Researcher: The starting design is a nanobody against a thioredoxin family protein from Microbacteriaceae.

Target sequence: MKLLFFASSFCEPCIQTRAVLDQASTLVPALTIAELDAVSHEAEAERAGIRSTPTVIVLDQDDAEVFRAEGVPTLNQVLVALAKAV

Starting nanobody: QVQLQESGGGLVQAGGSLRLSCAASGRTSSIVYMGWFRQAPGKEREFVAAINWSGGSTNYADSVKGRFTISRDNAKNTVYLQMNSLKPEDTAVYYCAAEARISPTTREHYWGQGTQVTVSS

Co-folded model of the target and the binder:
């Protein structure tokens, strides 16, 4: 299961989100996280419909989006989304 | 830790140009972004420009797009802000900033002391 994390420079909520995702990664060893700078990856951010940072997207094994949060997600939100992505 | 030292501020007439420099020292290998903020008297500090340290992609505030250019020299651990077509509203203290990785999952922001830019009409 995969998680995309879109972030930007000098973004305090992105720091908070990174901490939540670290906790999730500890609890779910099979989780793969790709952190993407929304400016450096402008084309990918546009294709994903990113309007703000942070944005967290969870993909299932077929790369279908099963969860999206704009802003800082809670750990529980992330874990529930990962369970859906199995 | 990262230490930042700005230089290049001063007094310039409207329409003129200035180039600011900021040299980073300390744990410079941990730097992910460098950038510039500014603060005019009685106003909040505002974002001006940032550069991704490894890839070189840039981001600008709308108020400076087309007039200011951020660039880097990784060998010197230095970021630059070329400011052209300066206006009186660009008058502010300009702060160099760095976002640095302190662990795989945490980052911190570091600030320089600031350099005054004054644009006279």
């Amino acid at each position: 299961m995969k998680l995309l994390f879109f972030a930007s420079s000098f973004c305090e909520p992105c720091i908070q989100t990174r901490a939540v995702l670290d906790q999730a990664s500890t609890l779910v060893p099979a989780l793969t996280i790709a952190e993407l700078d929304a400016v450096s990856h402008e084309a990918e951010a546009e294709r994903a419909g990113i309007r703000s940072t942070p944005t967290v997207i969870v993909l299932d094994q077929d790369d279908a989006e099963v969860f999206r949060a704009e802003g800082v997600p809670t750990l529980n939100q992330v874990l529930v989304a990962l369970a859906k992505a199995v | 830790q990262v230490q930042l030292q700005e230089s290049g501020g001063g007094l310039v007439q409207a329409g003129g140009s200035l180039r600011l420099s900021c040299a980073a020292s300390g744990r410079t290998s941990s730097i992910v972004y460098m950038g510039w903020f500014r603060q005019a008297p009685g106003k909040e500090r505002e974002f001006v420009a940032a550069i991704n340290w490894s890839g070189g992609s840039t981001n600008y505030a709308d108020s400076v797009k087309g007039r200011f250019t951020i660039s880097r020299d990784n060998a010197k651990n230095t970021v630059y802000l070329q400011m052209n077509s300066l206006k009186p509203e660009d008058t502010a203290v300009y702060y160099c900033a760095a976002e640095a990785r302190i662990s795989p999952t945490t980052r911190e922001h570091y600030w320089g002391q600031g350099t005054q830019v004054t644009v006279s009409s």

How does it sit?

Modeller: All structures and outcomes here are computed, and none has been tested experimentally. Numbering is sequential along each chain, not by an antibody scheme. The target's loop residue Phe10 lies among the binder's Tyr33, Phe37, Ala50, Ala97, Glu99 and His109. CDR2 meets target Asp37, Val39 and Ser40, while CDR3 reaches the target's helical Ile15, Arg18 and Asp22 and its strand residue Glu35.

Researcher: What does p.Tyr33Phe do in CDR1? The tyrosine contacts target Ser8, Ser9 and Phe10 and hydrogen-bonds to Asp37.

Modeller: The design ranks far worse, with no reliable binding pose. Losing the hydroxyl's bond may matter in this background, though that is only an inference.

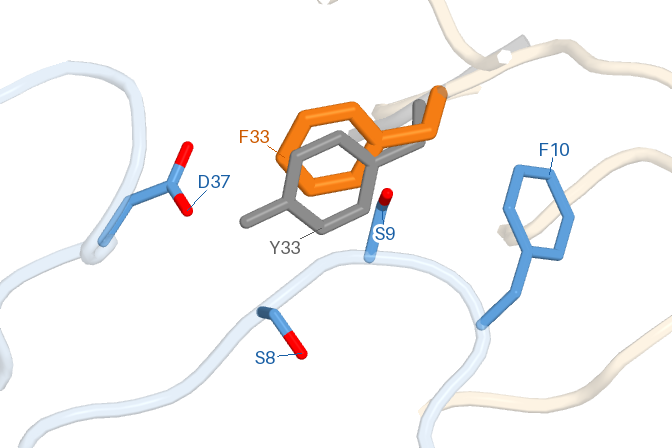
The p.Tyr33Phe site with target Ser8, Ser9, Phe10 and Asp37, showing the old side chain in gray, the new in orange and target residues in blue. Only one of the repeated predictions is pictured each time, with dashes for its possible hydrogen bonds; some don't hold up in repeat predictions, and the text doesn't count them.

Researcher: And p.Tyr33Gly with p.Arg107Tyr? Arg107, in CDR3, lies against target Ile15 and Arg18, despite sharing the latter's charge, and forms a salt bridge with Glu35.

Modeller: Together they score far below the start, and the placement is uncertain. A ring and a charge disappear at once, so neither can be singled out.

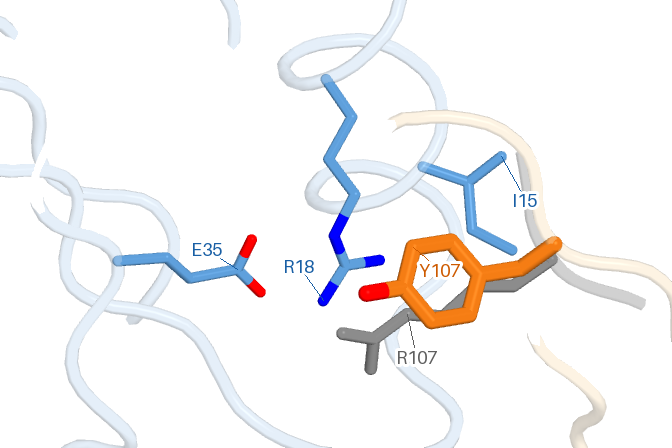
The p.Arg107Tyr site with target Ile15, Arg18 and Glu35.

Researcher: What about p.Glu99Asp in CDR3? The glutamate rests against target Phe10 and hydrogen-bonds to its backbone.

Modeller: It is predicted to be severely damaging, and no dependable complex emerges. Aspartate keeps the charge but is one carbon shorter, so reach probably matters.

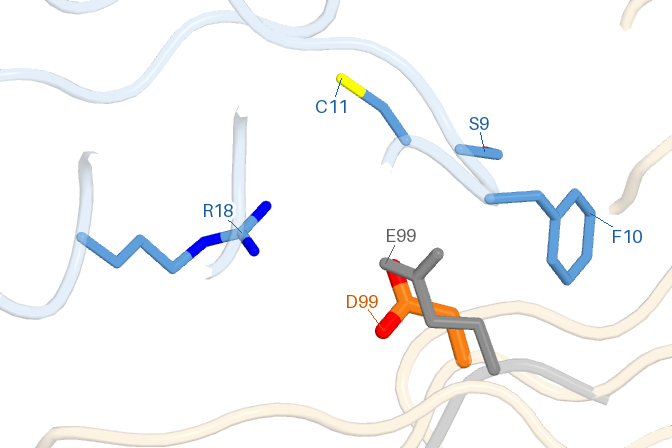
The p.Glu99Asp site with target Ser9, Phe10, Cys11 and Arg18.

Researcher: How do p.Thr105Ser and p.His109Phe fare together in CDR3? Thr105 touches target Asp22, and His109 touches Phe10 and Ile15.

Modeller: This design ranks better and becomes the incumbent, carrying both mutations forward. Ser105 adds a hydrogen bond to target Asp22, while Phe109 keeps the histidine's contacts and adds Cys11 and Glu12. The new bond or a more hydrophobic ring could explain the gain, but their effects cannot be separated.

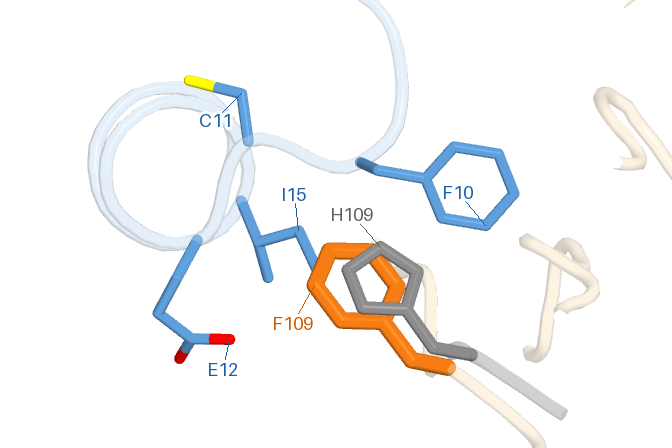
The p.His109Phe site with target Phe10, Cys11, Glu12 and Ile15.

Researcher: What of p.Met34Val, at a CDR1 residue that only grazes target Phe10?

Modeller: It is predicted to be tolerated, scoring level with the incumbent, which stays. Valine is equally peripheral, which probably explains the indifference, although binder Phe109 loses contact with target Cys11 and Glu12.

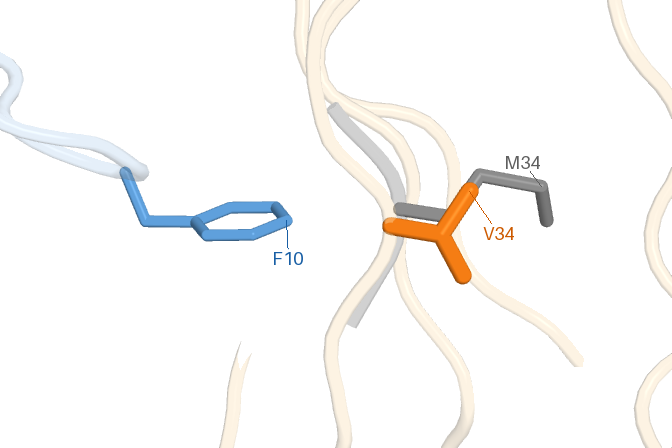
The p.Met34Val site with target Phe10.

Researcher: And p.Phe109Asp, replacing the ring that lies against target Phe10, Cys11, Glu12 and Ile15?

Modeller: That makes a far poorer predicted binder, without a trustworthy pose. A small carboxylate is probably ill suited to covering hydrophobic side chains, especially near the target's acidic Glu12.

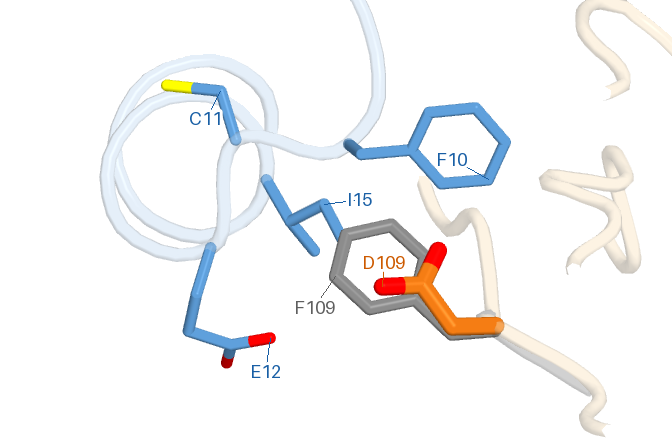
The p.Phe109Asp site with target Phe10, Cys11, Glu12 and Ile15.

Researcher: What happens with p.Tyr33Leu? In the incumbent, the tyrosine touches target Ser9 and Phe10 and bonds to Asp37.

Modeller: The design scores far below the incumbent, and its position on the target is unresolved. Leucine is hydrophobic but branched, suggesting that a flat ring fits better here.

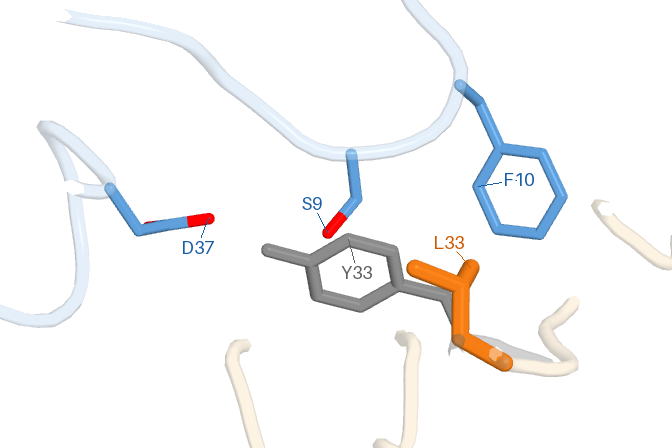
The p.Tyr33Leu site with target Ser9, Phe10 and Asp37.

Researcher: How about p.Phe109Tyr, adding a hydroxyl to the ring beside target Phe10, Cys11, Glu12 and Ile15?

Modeller: Predicted affinity is lower. Tyrosine still covers Phe10 and Ile15 and hydrogen-bonds to the backbone of Cys11 and Glu12. Binder Asn52 gains a bond to target Asp37, and Tyr33 gains contacts, but Ser105 loses its bond to target Asp22. The new bonds may not repay the cost of stripping water from the hydroxyl.

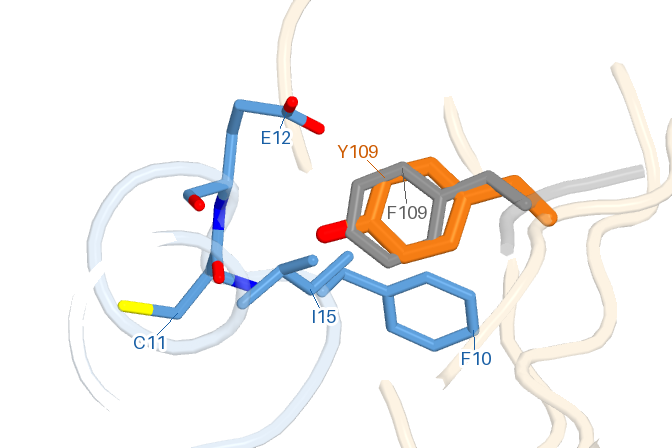
The p.Phe109Tyr site with target Phe10, Cys11, Glu12 and Ile15.

Researcher: What does p.Tyr33Phe do now that the binder carries Ser105 and Phe109? The tyrosine's partners are still target Ser9, Phe10 and Asp37.

Modeller: This time it ranks about the same, and the incumbent stays. Phenylalanine touches all three without the hydrogen bond, and binder Ser105 loses its bond to target Asp22. The hydroxyl appears dispensable here, perhaps because the altered CDR3 supports the interface better.

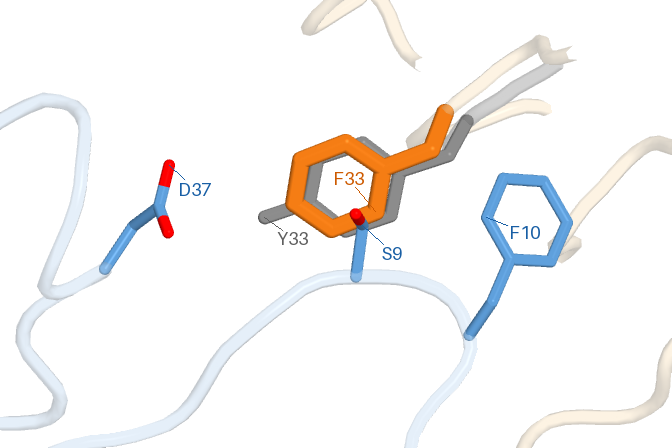
The p.Tyr33Phe site with target Ser9, Phe10 and Asp37.

Researcher: And p.Gly55Asp in CDR2, where glycine makes no consistent target contact?

Modeller: It is predicted to be advantageous and joins Ser105 and Phe109 in the new incumbent. Asp55 hydrogen-bonds to target Ser40. Binder Asn52 regains its bond to target Asp37, and Tyr33 its contacts with Ser8 and Asp37, though Phe109 slips away from Glu12. An extra hydrogen-bond acceptor plausibly steadies CDR2 against this polar patch.

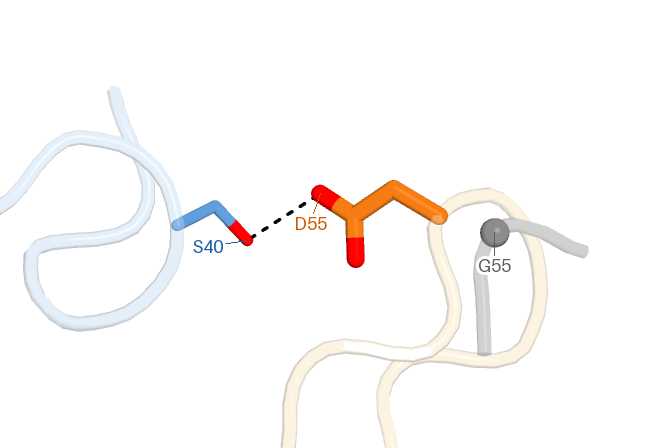
The p.Gly55Asp site with target Ser40.

Researcher: What about p.Tyr33Ala with p.Gly35Met in CDR1? Tyr33 spans target Ser8, Ser9, Phe10 and Asp37, while Gly35 only brushes Phe10.

Modeller: The pair ranks far worse and yields no convincing pose. Alanine removes the ring and methionine may crowd target Phe10; either could be responsible.

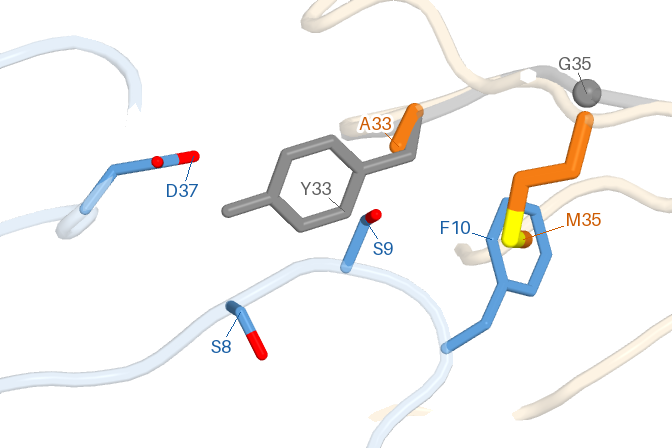
The p.Tyr33Ala and p.Gly35Met variant laid onto the earlier design's pose, with target Ser8, Ser9, Phe10 and Asp37.

Researcher: And p.Tyr33Trp with p.Ser57Pro? Tyr33 has those same partners, and Ser57 in CDR2 touches and hydrogen-bonds to target Ser40.

Modeller: Predicted affinity is much lower. Tryptophan contacts target Ser9, Phe10 and Asp37, and proline touches Ser40, but neither hydrogen-bonds to them. Binder Asn52 also loses its bond to Asp37, and Asp55 its bond to Ser40. The larger ring, the rigid proline or both may disturb this network.

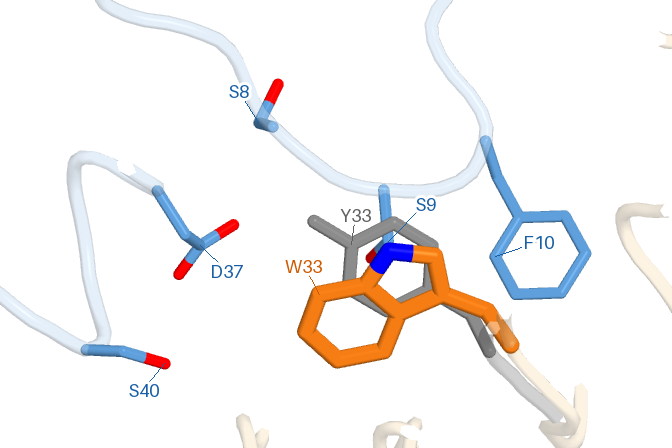
The p.Tyr33Trp site with target Ser8, Ser9, Phe10, Asp37 and Ser40.

Researcher: How does p.Tyr33Thr fare, putting a shorter hydroxyl-bearing side chain beside target Ser8, Ser9, Phe10 and Asp37?

Modeller: It scores far below the incumbent. Threonine touches Ser9 and Phe10 and bonds to Ser9, but misses Ser8 and Asp37, and binder Asn52 loses its Asp37 bond. A hydroxyl apparently cannot replace the ring's area and reach.

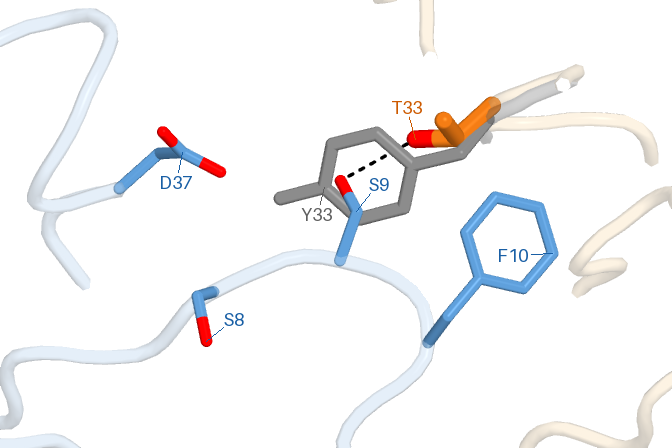
The p.Tyr33Thr site with target Ser8, Ser9, Phe10 and Asp37.

Researcher: What does p.Ala97Lys do at the base of CDR3, where alanine sits against target Phe10?

Modeller: The design is a much poorer predicted binder, with no credible placement. A long, charged side chain probably intrudes on the space that Phe10 occupies.

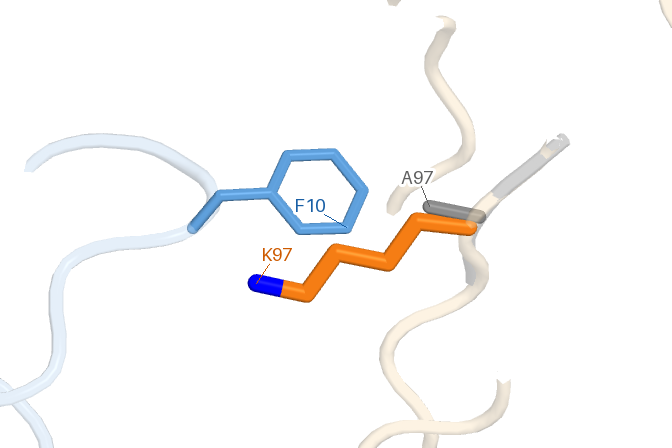
The p.Ala97Lys variant laid onto the earlier design's pose, with target Phe10.

Researcher: What about p.Arg107Gly? The arginine contacts target Ile15 and the like-charged Arg18 and pairs with Glu35.

Modeller: It ranks far worse. Glycine scarcely reaches Ile15, and binder Tyr33 loses contact with target Ser8. Binder Arg101 takes over beside Arg18 and forms the Glu35 salt bridge, yet that does not compensate. Arg107 therefore seems to offer more than charge, perhaps covering Ile15 or holding the loop's shape.

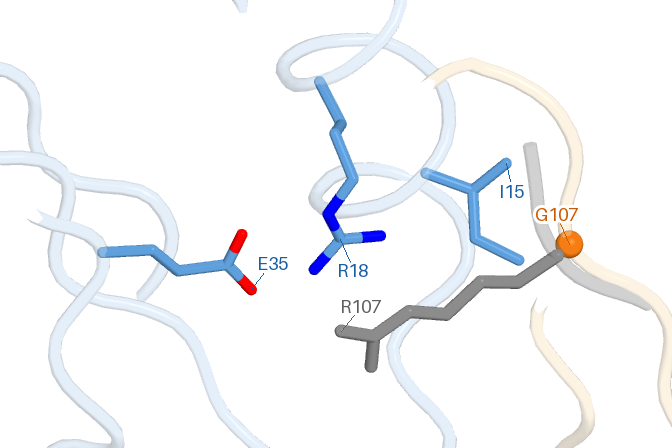
The p.Arg107Gly site with target Ile15, Arg18 and Glu35.

Researcher: And p.Glu99Tyr with p.Phe109Arg? Glu99 touches target Phe10 and bonds to its backbone, while Phe109 covers Phe10 and Ile15.

Modeller: The combination is predicted to be severely damaging, leaving the pose in doubt. It removes a carboxylate and puts charge against a hydrophobic patch, but the blame cannot be divided.

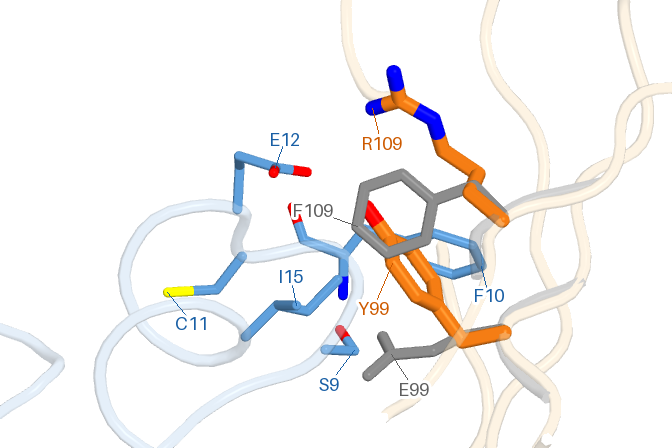
The p.Glu99Tyr and p.Phe109Arg variant laid onto the earlier design's pose, with target Ser9, Phe10, Cys11, Glu12 and Ile15.

Researcher: What does p.Tyr33Gly do alone, removing the side chain that meets target Ser8, Ser9, Phe10 and Asp37?

Modeller: Predicted affinity is far lower. Glycine makes only a glancing contact with Phe10, and binder Asn52 loses its bond to target Asp37. Phe109 regains contact with target Glu12, but the missing ring probably leaves too large a gap.

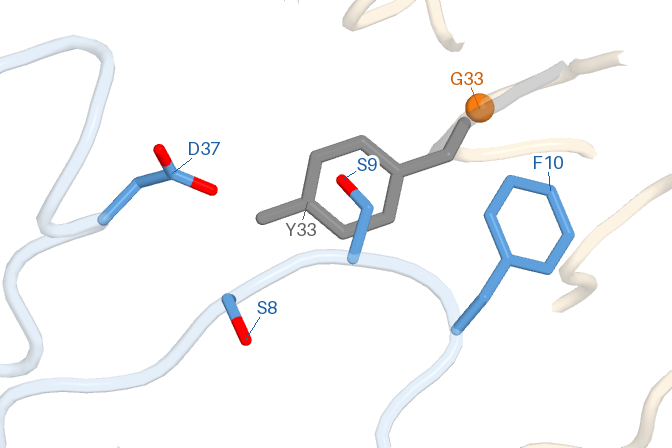
The p.Tyr33Gly site with target Ser8, Ser9, Phe10 and Asp37.

Researcher: Which design is best overall?

Modeller: The incumbent, carrying p.Gly55Asp, p.Thr105Ser and p.His109Phe. It ranks far better than the start, and its interface is predicted with confidence.

Final nanobody: QVQLQESGGGLVQAGGSLRLSCAASGRTSSIVYMGWFRQAPGKEREFVAAINWSDGSTNYADSVKGRFTISRDNAKNTVYLQMNSLKPEDTAVYYCAAEARISPSTREFYWGQGTQVTVSS

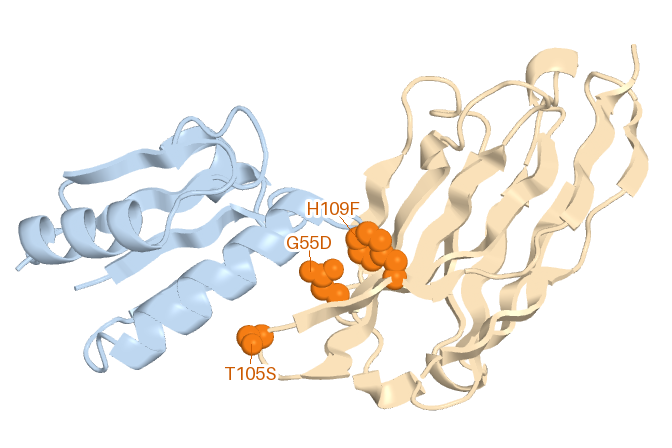
The whole final complex, with the target pale blue, the binder pale orange and side chains that differ from the start as orange spheres.

Researcher: So what does this target want from a binder?

Modeller: The predictions favor enclosing target Phe10 with a flat ring at binder position 33, a small residue at 97, a full-length glutamate at 99 and phenylalanine at 109, which also covers Ile15. Tyrosine is the safer choice at 33, since phenylalanine is tolerated in only one of two backgrounds.

Around that core, they favor binder Asn52, Asp55 and Ser57 hydrogen-bonding to the target's Asp37 and Ser40 patch, and Arg107 spanning target Ile15, Arg18 and Glu35. Ser105 bonds to target Asp22, though its separate value is unknown.

They argue against small or aliphatic residues at 33, lysine at 97, shortening 99, removing the side chain at 107, and aspartate or an added hydroxyl at 109.